Researcher: The target is YjcQ protein: MAKDDYFVLAYRILRYLYECFKAGEQAELEMFGPDALGINNGYWINLLESLVVEGYITGISFRSAVGRIHEAKVYGAKITQKGIEFLEDNSKMKKAAQFLRSVKETVPGL

The starting nanobody is: QVQLVESGGGMVQPGGSLRLSCAASGFILSFAIMSWVRRAPGKGPEWVSVIKSIFGETSYADSVEGRFTISRDNAKNTLYLQMNSLKPEDTALYYCARRSSTNFDDGRIYWGQGTQVTVSS

This is the structural model for those sequences.
């Protein structure tokens, strides 16, 4: 896996939102924004759209303008039960978690 | 209410070291992007370092890379900046900063009071 792999990025978003969910805290946009994830805005929009369409997160709406300009409006991002089940039980999520642990072990100071 | 309290500044000679602390309250520090920012006399704010995920990913300004280390202790809800090989140009008021946003229109930046670092002979 690579750091910009879809399932790695999905794991990072869902894990952050689940920790916020457990703590009763509002999620901060910057923690799962394109700069935090190290990806361009177009991929970030596609990633969020995918997670919303699959029913894994809520609190984000999408708007297209003339010329297919994609915008995301975040008004309280939250993980859903379906997202929690995907995060905890899915084989790709388990592999993403293992990848992130191995990167941290091989690059001190992550 | 969100509070950030910096400490650990002081006067040191060139080549010396200091460790700055930022005690956070009112939020879980590891759930936010946390930064160190400095303001030298007569200068605008300069970004120094950031820790930017719950997984602990960090970045540094070119001017401090290799000399400064950002870290956090999640159990103490405290952010740190270890500053080594200090130079006169590192003299500044150092702030820890957190930006809070839960929607597009709700962006706030929380700052501490700052801690003064003075590097001179």
């Amino acid at each position: 896996m690579a750091k910009d792999d879809y399932f790695v990025l999905a794991y990072r978003i869902l894990r952050y939102l689940y920790e916020c969910f457990k703590a009763g805290e509002q999620a901060e946009l910057e923690m799962f924004g394109p700069d935090a994830l190290g990806i361009n805005n177009g991929y970030w929009i596609n990633l969020l759209e995918s997670l919303v369409v699959e029913g894994y997160i809520t609190g984000i709406s999408f708007r297209s303008a003339v010329g297919r300009i994609h915008e995301a409006k975040v008004y309280g991002a939250k993980i859903t039960q379906k997202g929690i089940e995907f995060l905890e039980d899915n084989s790709k999520m388990k592999k993403a978690a293992q990848f992130l642990r191995s990167v941290k072990e091989t690059v001190p100071g992550l | 209410q969100v509070q950030l309290v910096e400490s650990g500044g002081g006067m040191v000679q060139p080549g010396g070291s200091l460790r700055l602390s930022c005690a956070a309250s009112g939020f879980i520090l590891s759930f936010a992007i946390m930064s160190w920012v400095r303001r030298a006399p007569g200068k605008g704010p300069e970004w120094v370092s950031v820790i930017k995920s719950i997984f602990g990913e960090t970045s540094y300004a070119d001017s401090v890379e290799g000399r400064f280390t950002i870290s956090r202790d999640n159990a103490k809800n405290t952010l740190y900046l270890q500053m080594n090989s200090l130079k006169p140009e590192d003299t500044a008021l150092y702030y820890c900063a957190r930006r809070s946003s839960t929607n597009f229109d709700d962006g706030r930046i929380y700052w501490g009071q700052g801690t003064q670092v003075t590097v001179s002979s």

Modeller: All structures and binding effects here are computed predictions, with no experimental test behind them.

Researcher: Numbering each chain sequentially, what does Phe31Asp in the binder's CDR1 do?

Modeller: It is predicted to diminish binding. Phe31 lies against the target's helical Glu19, Cys20 and Ala23, and its backbone hydrogen-bonds to Tyr16. The variant has no reliable pose, perhaps because aspartate removes the ring and brings negative charge near Glu19.

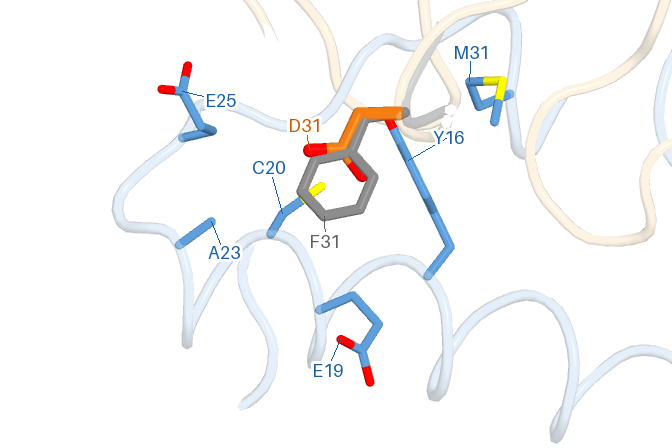
Phe31Asp is overlaid on the reference pose near target Tyr16, Glu19, Cys20 and Ala23, with the old side chain gray, the new orange and the target blue. Throughout, dashed lines are the polar contacts of just the one model drawn; the text counts only contacts that most of the models share.

Researcher: And Thr58Asn in CDR2?

Modeller: Predicted affinity is lower. Threonine hydrogen-bonds to the backbone of target Gly109. Asparagine is also polar but differently shaped, and its placement is too uncertain to tell whether that bond survives.

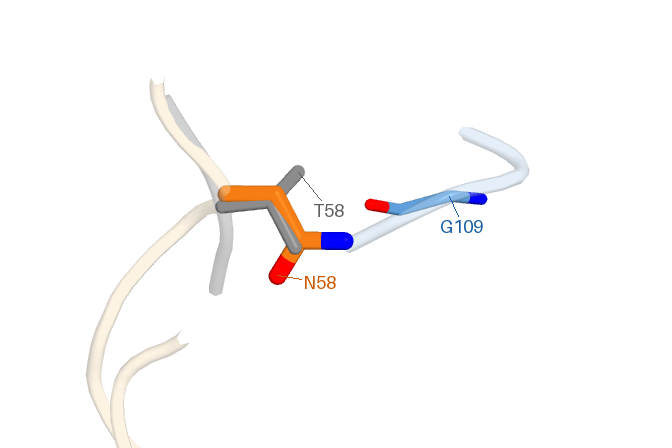
Thr58Asn is overlaid on the reference pose beside target Gly109.

Researcher: What about Lys52Phe, also in CDR2?

Modeller: The swap is predicted to be harmful. Lysine only grazes target Met31 and Ala36, and the variant lacks a dependable pose, so these contacts explain little.

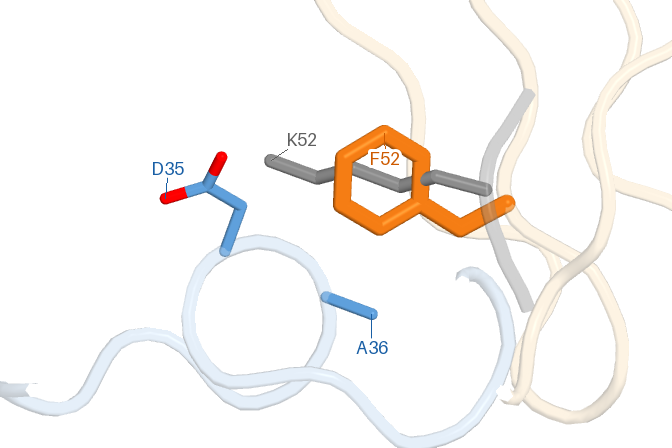
Lys52Phe is superimposed on the reference pose near target Asp35 and Ala36.

Researcher: How does Ile33Pro in CDR1 fare?

Modeller: It is predicted to diminish binding. Isoleucine rests against target Glu30 and Met31. Proline restricts the backbone and might distort the loop, though its contacts cannot be assigned.

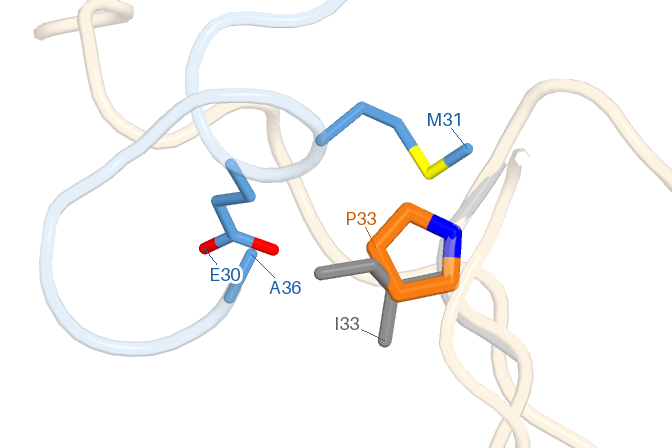
Ile33Pro is overlaid on the reference pose near target Glu30 and Met31.

Researcher: And Ser100Asn in CDR3?

Modeller: Predicted affinity is lower, so the starting design remains the reference. Serine hydrogen-bonds to target Glu28. The larger amide may fit poorly there, but the variant's pose is uncertain.

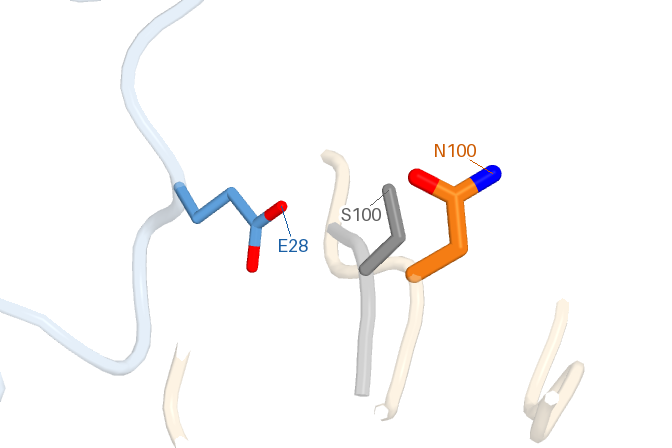
Ser100Asn is shown beside target Glu28.

Researcher: What happens with Ile54Tyr in CDR2?

Modeller: It is predicted to boost binding greatly, and this variant becomes the reference. Isoleucine contacts target Glu19, whereas tyrosine reaches both Tyr16 and Glu19. The broad ring probably covers more of that helix, outweighing the loss of hydrogen bonds from binder Ser100 and Ser101 to target Glu28.

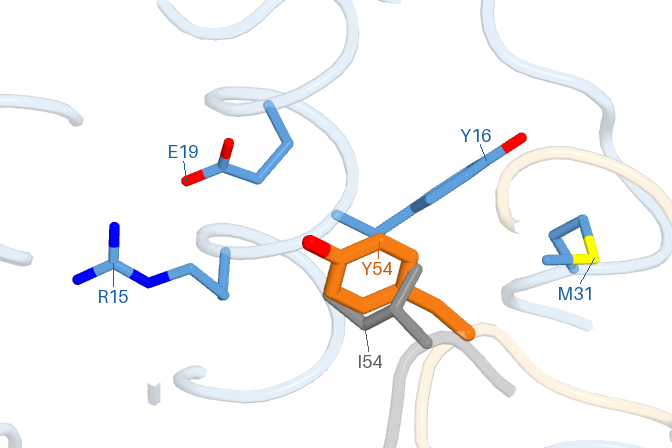
Ile54Tyr is shown with target Arg15, Tyr16, Glu19 and Met31.

Researcher: From there, what does Ser30Arg in CDR1 do?

Modeller: Predicted affinity is much lower. Serine only brushes target Met31. A long, charged arginine may be hard to accommodate, but without a trustworthy pose the cause is unclear.

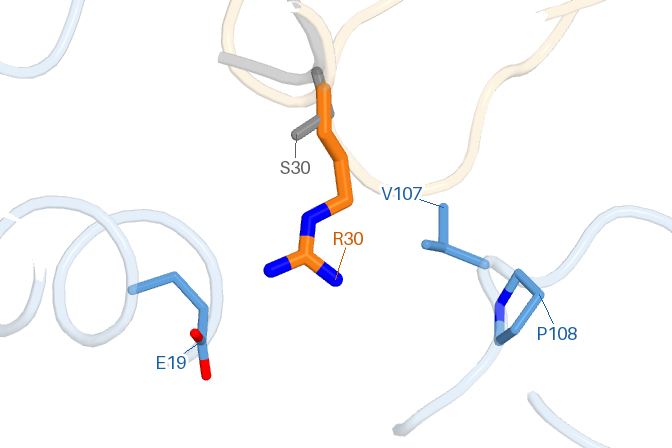
Ser30Arg is overlaid on the reference pose near target Glu19, Val107 and Pro108.

Researcher: Suppose Ile33Arg, Gly56His and Arg98Tyr come together, one in each CDR?

Modeller: The combination is predicted to be very harmful. In the reference, Ile33 contacts target Glu30 and Met31, Arg98 forms a salt bridge with target Glu28, and Gly56 has no consistent partner. Tyrosine cannot supply that bridge's positive charge, but the variant's placement is unresolved and no single swap can be blamed.

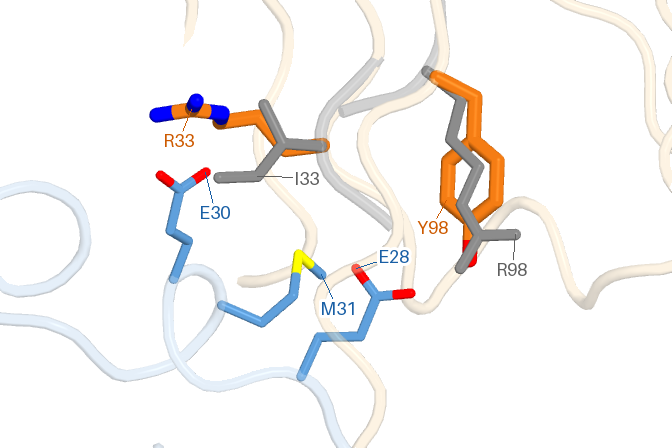
Ile33Arg and Arg98Tyr are overlaid on the reference pose near target Glu28, Glu30 and Met31.

Researcher: What about Phe104Ser in CDR3?

Modeller: It is predicted to diminish binding sharply. In this reference the ring leans on target Lys73, in a strand. Losing that packing may matter in the present loop setting, though the serine variant gives no firm pose.

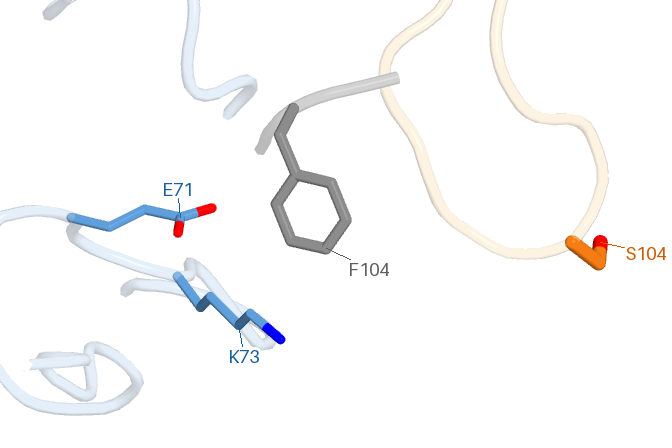
Phe104Ser is superimposed on the reference pose near target Glu71 and Lys73.

Researcher: And next door, Asn103Leu?

Modeller: Predicted affinity is far lower. Asparagine sits against target Leu29, while the leucine variant cannot be placed reliably. The loop may need a polar residue here despite that nonpolar neighbor.

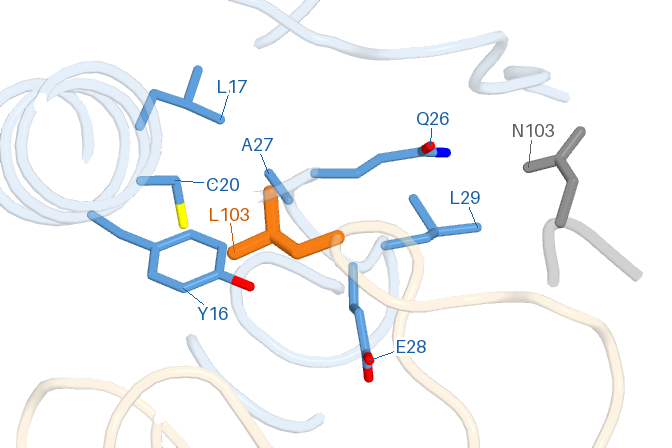
Asn103Leu is overlaid on the reference pose near target Tyr16, Cys20 and Leu29.

Researcher: How about Ser101Asn in the same loop?

Modeller: That is predicted to be very harmful. Serine makes only glancing contact with target Glu28 and Leu29, and asparagine yields no convincing pose. Space may be tight, but the contacts do not explain so large an effect.

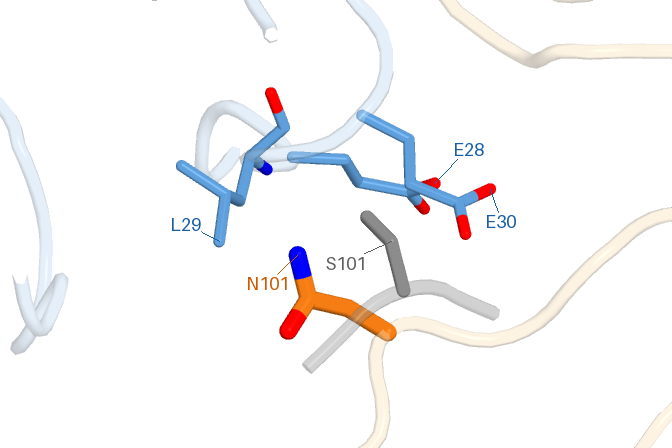
Ser101Asn is overlaid on the reference pose beside target Glu28, Leu29 and Glu30.

Researcher: What does Glu57Asp in CDR2 do?

Modeller: Predicted affinity is much higher, and Asp57 joins Tyr54 in the reference. Both acids form a salt bridge with Arg12 on a target helix, but now binder Ser53 also hydrogen-bonds to that arginine. The shorter side chain plausibly lets both partners engage it at once.

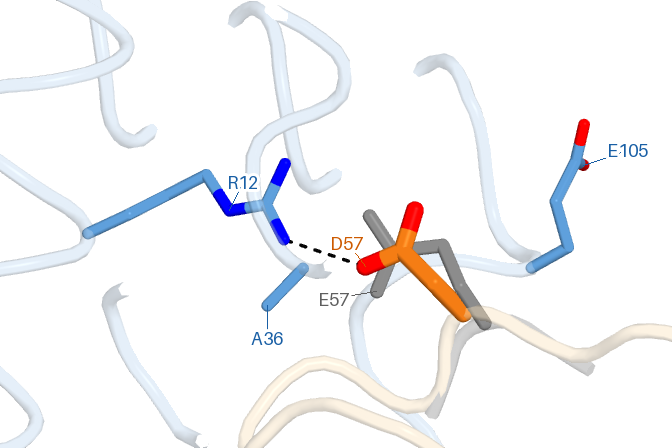
Glu57Asp is shown with target Arg12, Ala36 and Glu105.

Researcher: And Ile33Leu in CDR1 with Asn103Ser and Phe104Ser in CDR3?

Modeller: Together they are predicted to be helpful, and all three enter the reference. Leu33 keeps contact with target Glu30 but loses Met31. Ser103 still lies against target Tyr75, without asparagine's hydrogen bond to its backbone. Phe104 has no persistent contact in the outgoing reference, whereas Ser104 meets target Lys73 and hydrogen-bonds to the Val74 backbone through both its hydroxyl and its own backbone.

Binder Ser100 and Ser101 also regain their bonds to target Glu28, and binder Asp105 gains a salt bridge with Lys73. No swap earns the credit alone. Given the earlier result for Phe104Ser, its effect seems to depend on the surrounding sequence.

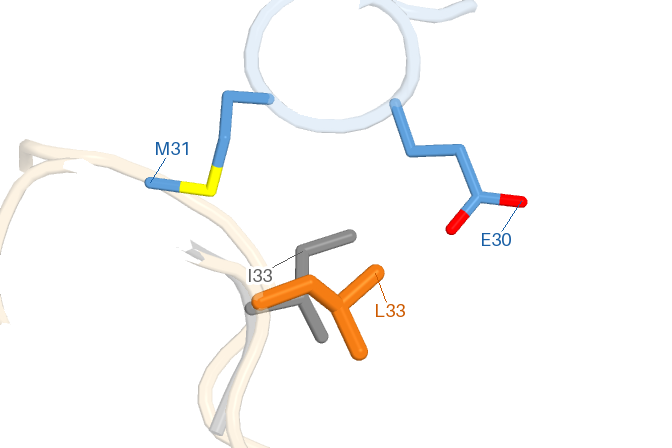
Ile33Leu is shown with target Glu30 and Met31.

Researcher: What about Leu33Ala, Tyr54Leu and Ser104Tyr together?

Modeller: They are predicted to diminish binding greatly. Ala33 still touches target Glu30, Leu54 contacts target Arg15 and Tyr16 but loses Glu19, and Tyr104 has no lasting hold on the target's Lys73 or Val74. Binder Phe31 also loses its packing against target Tyr16, Ser53 its bond to Arg12, and Ser103 its contact with Tyr75. The losses span all three loops and cannot be pinned on one swap.

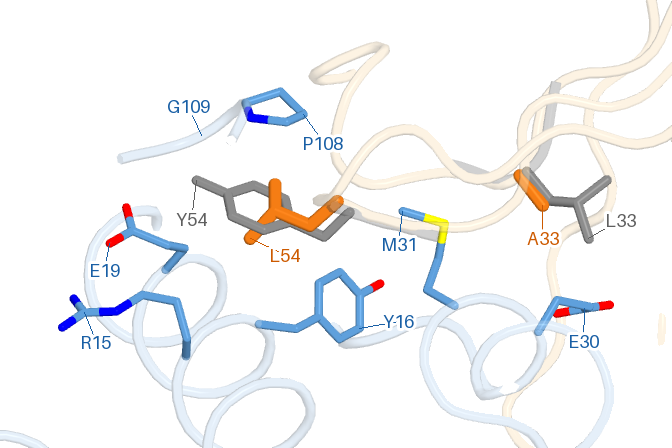
Tyr54Leu and Leu33Ala are shown with target Arg15, Tyr16, Glu19 and Glu30.

Researcher: And Ser104Tyr alone?

Modeller: It is predicted to be harmless, with no clear gain, so the reference keeps serine. Tyrosine retains the contact with target Lys73 and the backbone pairing with Val74, although serine's hydroxyl bond and binder Asp105's salt bridge disappear. This suggests the previous loss involves Leu33Ala, Tyr54Leu or an interplay among the swaps.

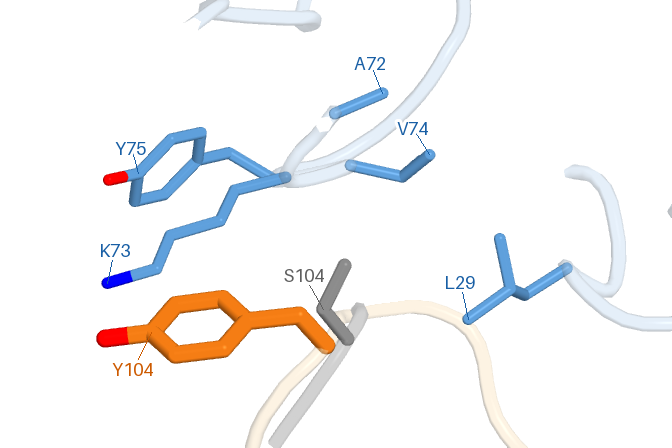
Ser104Tyr is shown with target Lys73, Val74 and Tyr75.

Researcher: How does Asp57Gln in CDR2 compare?

Modeller: Predicted affinity is lower. The salt bridge with target Arg12 becomes a hydrogen bond, binder Ser53 loses its bond to that arginine, and binder Phe55 loses contact with target Leu100. Taken with the glutamate comparison, this suggests that both negative charge and short reach matter.

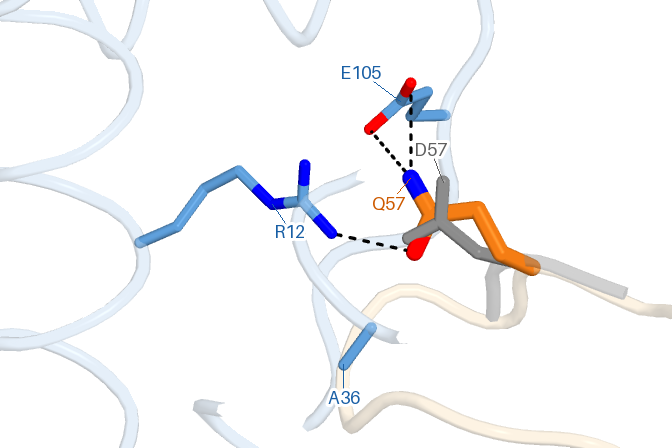
Asp57Gln is shown with target Arg12, Ala36 and Glu105.

Researcher: And Ser30Ala in CDR1 with Ser103Thr and Ser104Asp in CDR3?

Modeller: The set is predicted to be harmful. Ala30 skims target Met31 just as serine does, but Thr103 and Asp104 give up the steady contacts with target Lys73, Val74 and Tyr75. Binder Ser101 also loses its backbone bond to target Glu28. A loosened CDR3 is a plausible cause, though no swap is isolated.

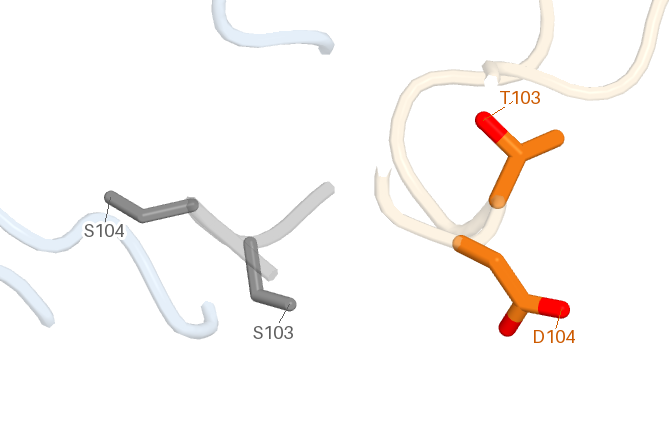
Ser104Asp and Ser103Thr are shown with the reference binder overlaid on the new pose and no target residue close enough to draw.

Researcher: Which design is best overall?

Modeller: The one carrying Ile33Leu, Ile54Tyr, Glu57Asp, Asn103Ser and Phe104Ser, with a confidently modeled interface and much higher predicted affinity than the start: QVQLVESGGGMVQPGGSLRLSCAASGFILSFALMSWVRRAPGKGPEWVSVIKSYFGDTSYADSVEGRFTISRDNAKNTLYLQMNSLKPEDTALYYCARRSSTSSDDGRIYWGQGTQVTVSS

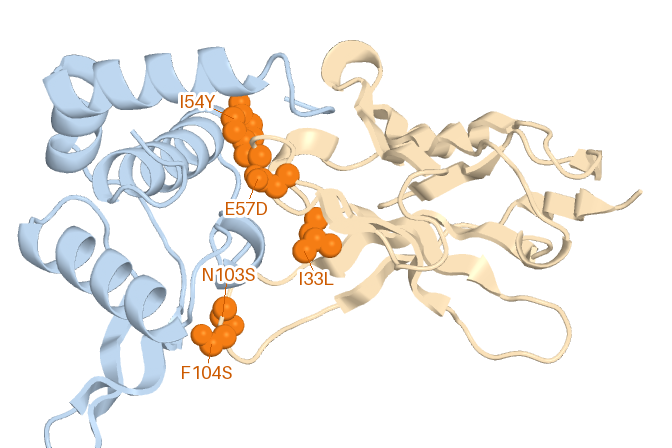
The whole complex shows the target in pale blue and the binder in pale orange, with side chains that differ from the start as orange spheres.

Researcher: What does this target want from a binder?

Modeller: The predictions favor aromatic rings at binder positions 31, 54 and 55 against the target's helical surface from Tyr11 to Ala23, and a short acid at 57 sharing target Arg12 with binder Ser53. Positive charges complement the acidic patches: binder Lys52, Arg98 and Arg99 pair with target Asp35, Glu28 and Glu30, respectively. Leucine or isoleucine suits position 33.

In CDR3, they favor serines at 100, 101 and 103, beside target Glu28, Leu29 and Tyr75. Position 104 accepts serine or tyrosine where its backbone pairs with target Val74. They disfavor aspartate at 31, proline at 33, phenylalanine at 52, glutamine at 57, leucine at 103, arginine at 30, and asparagine at 58, 100 or 101.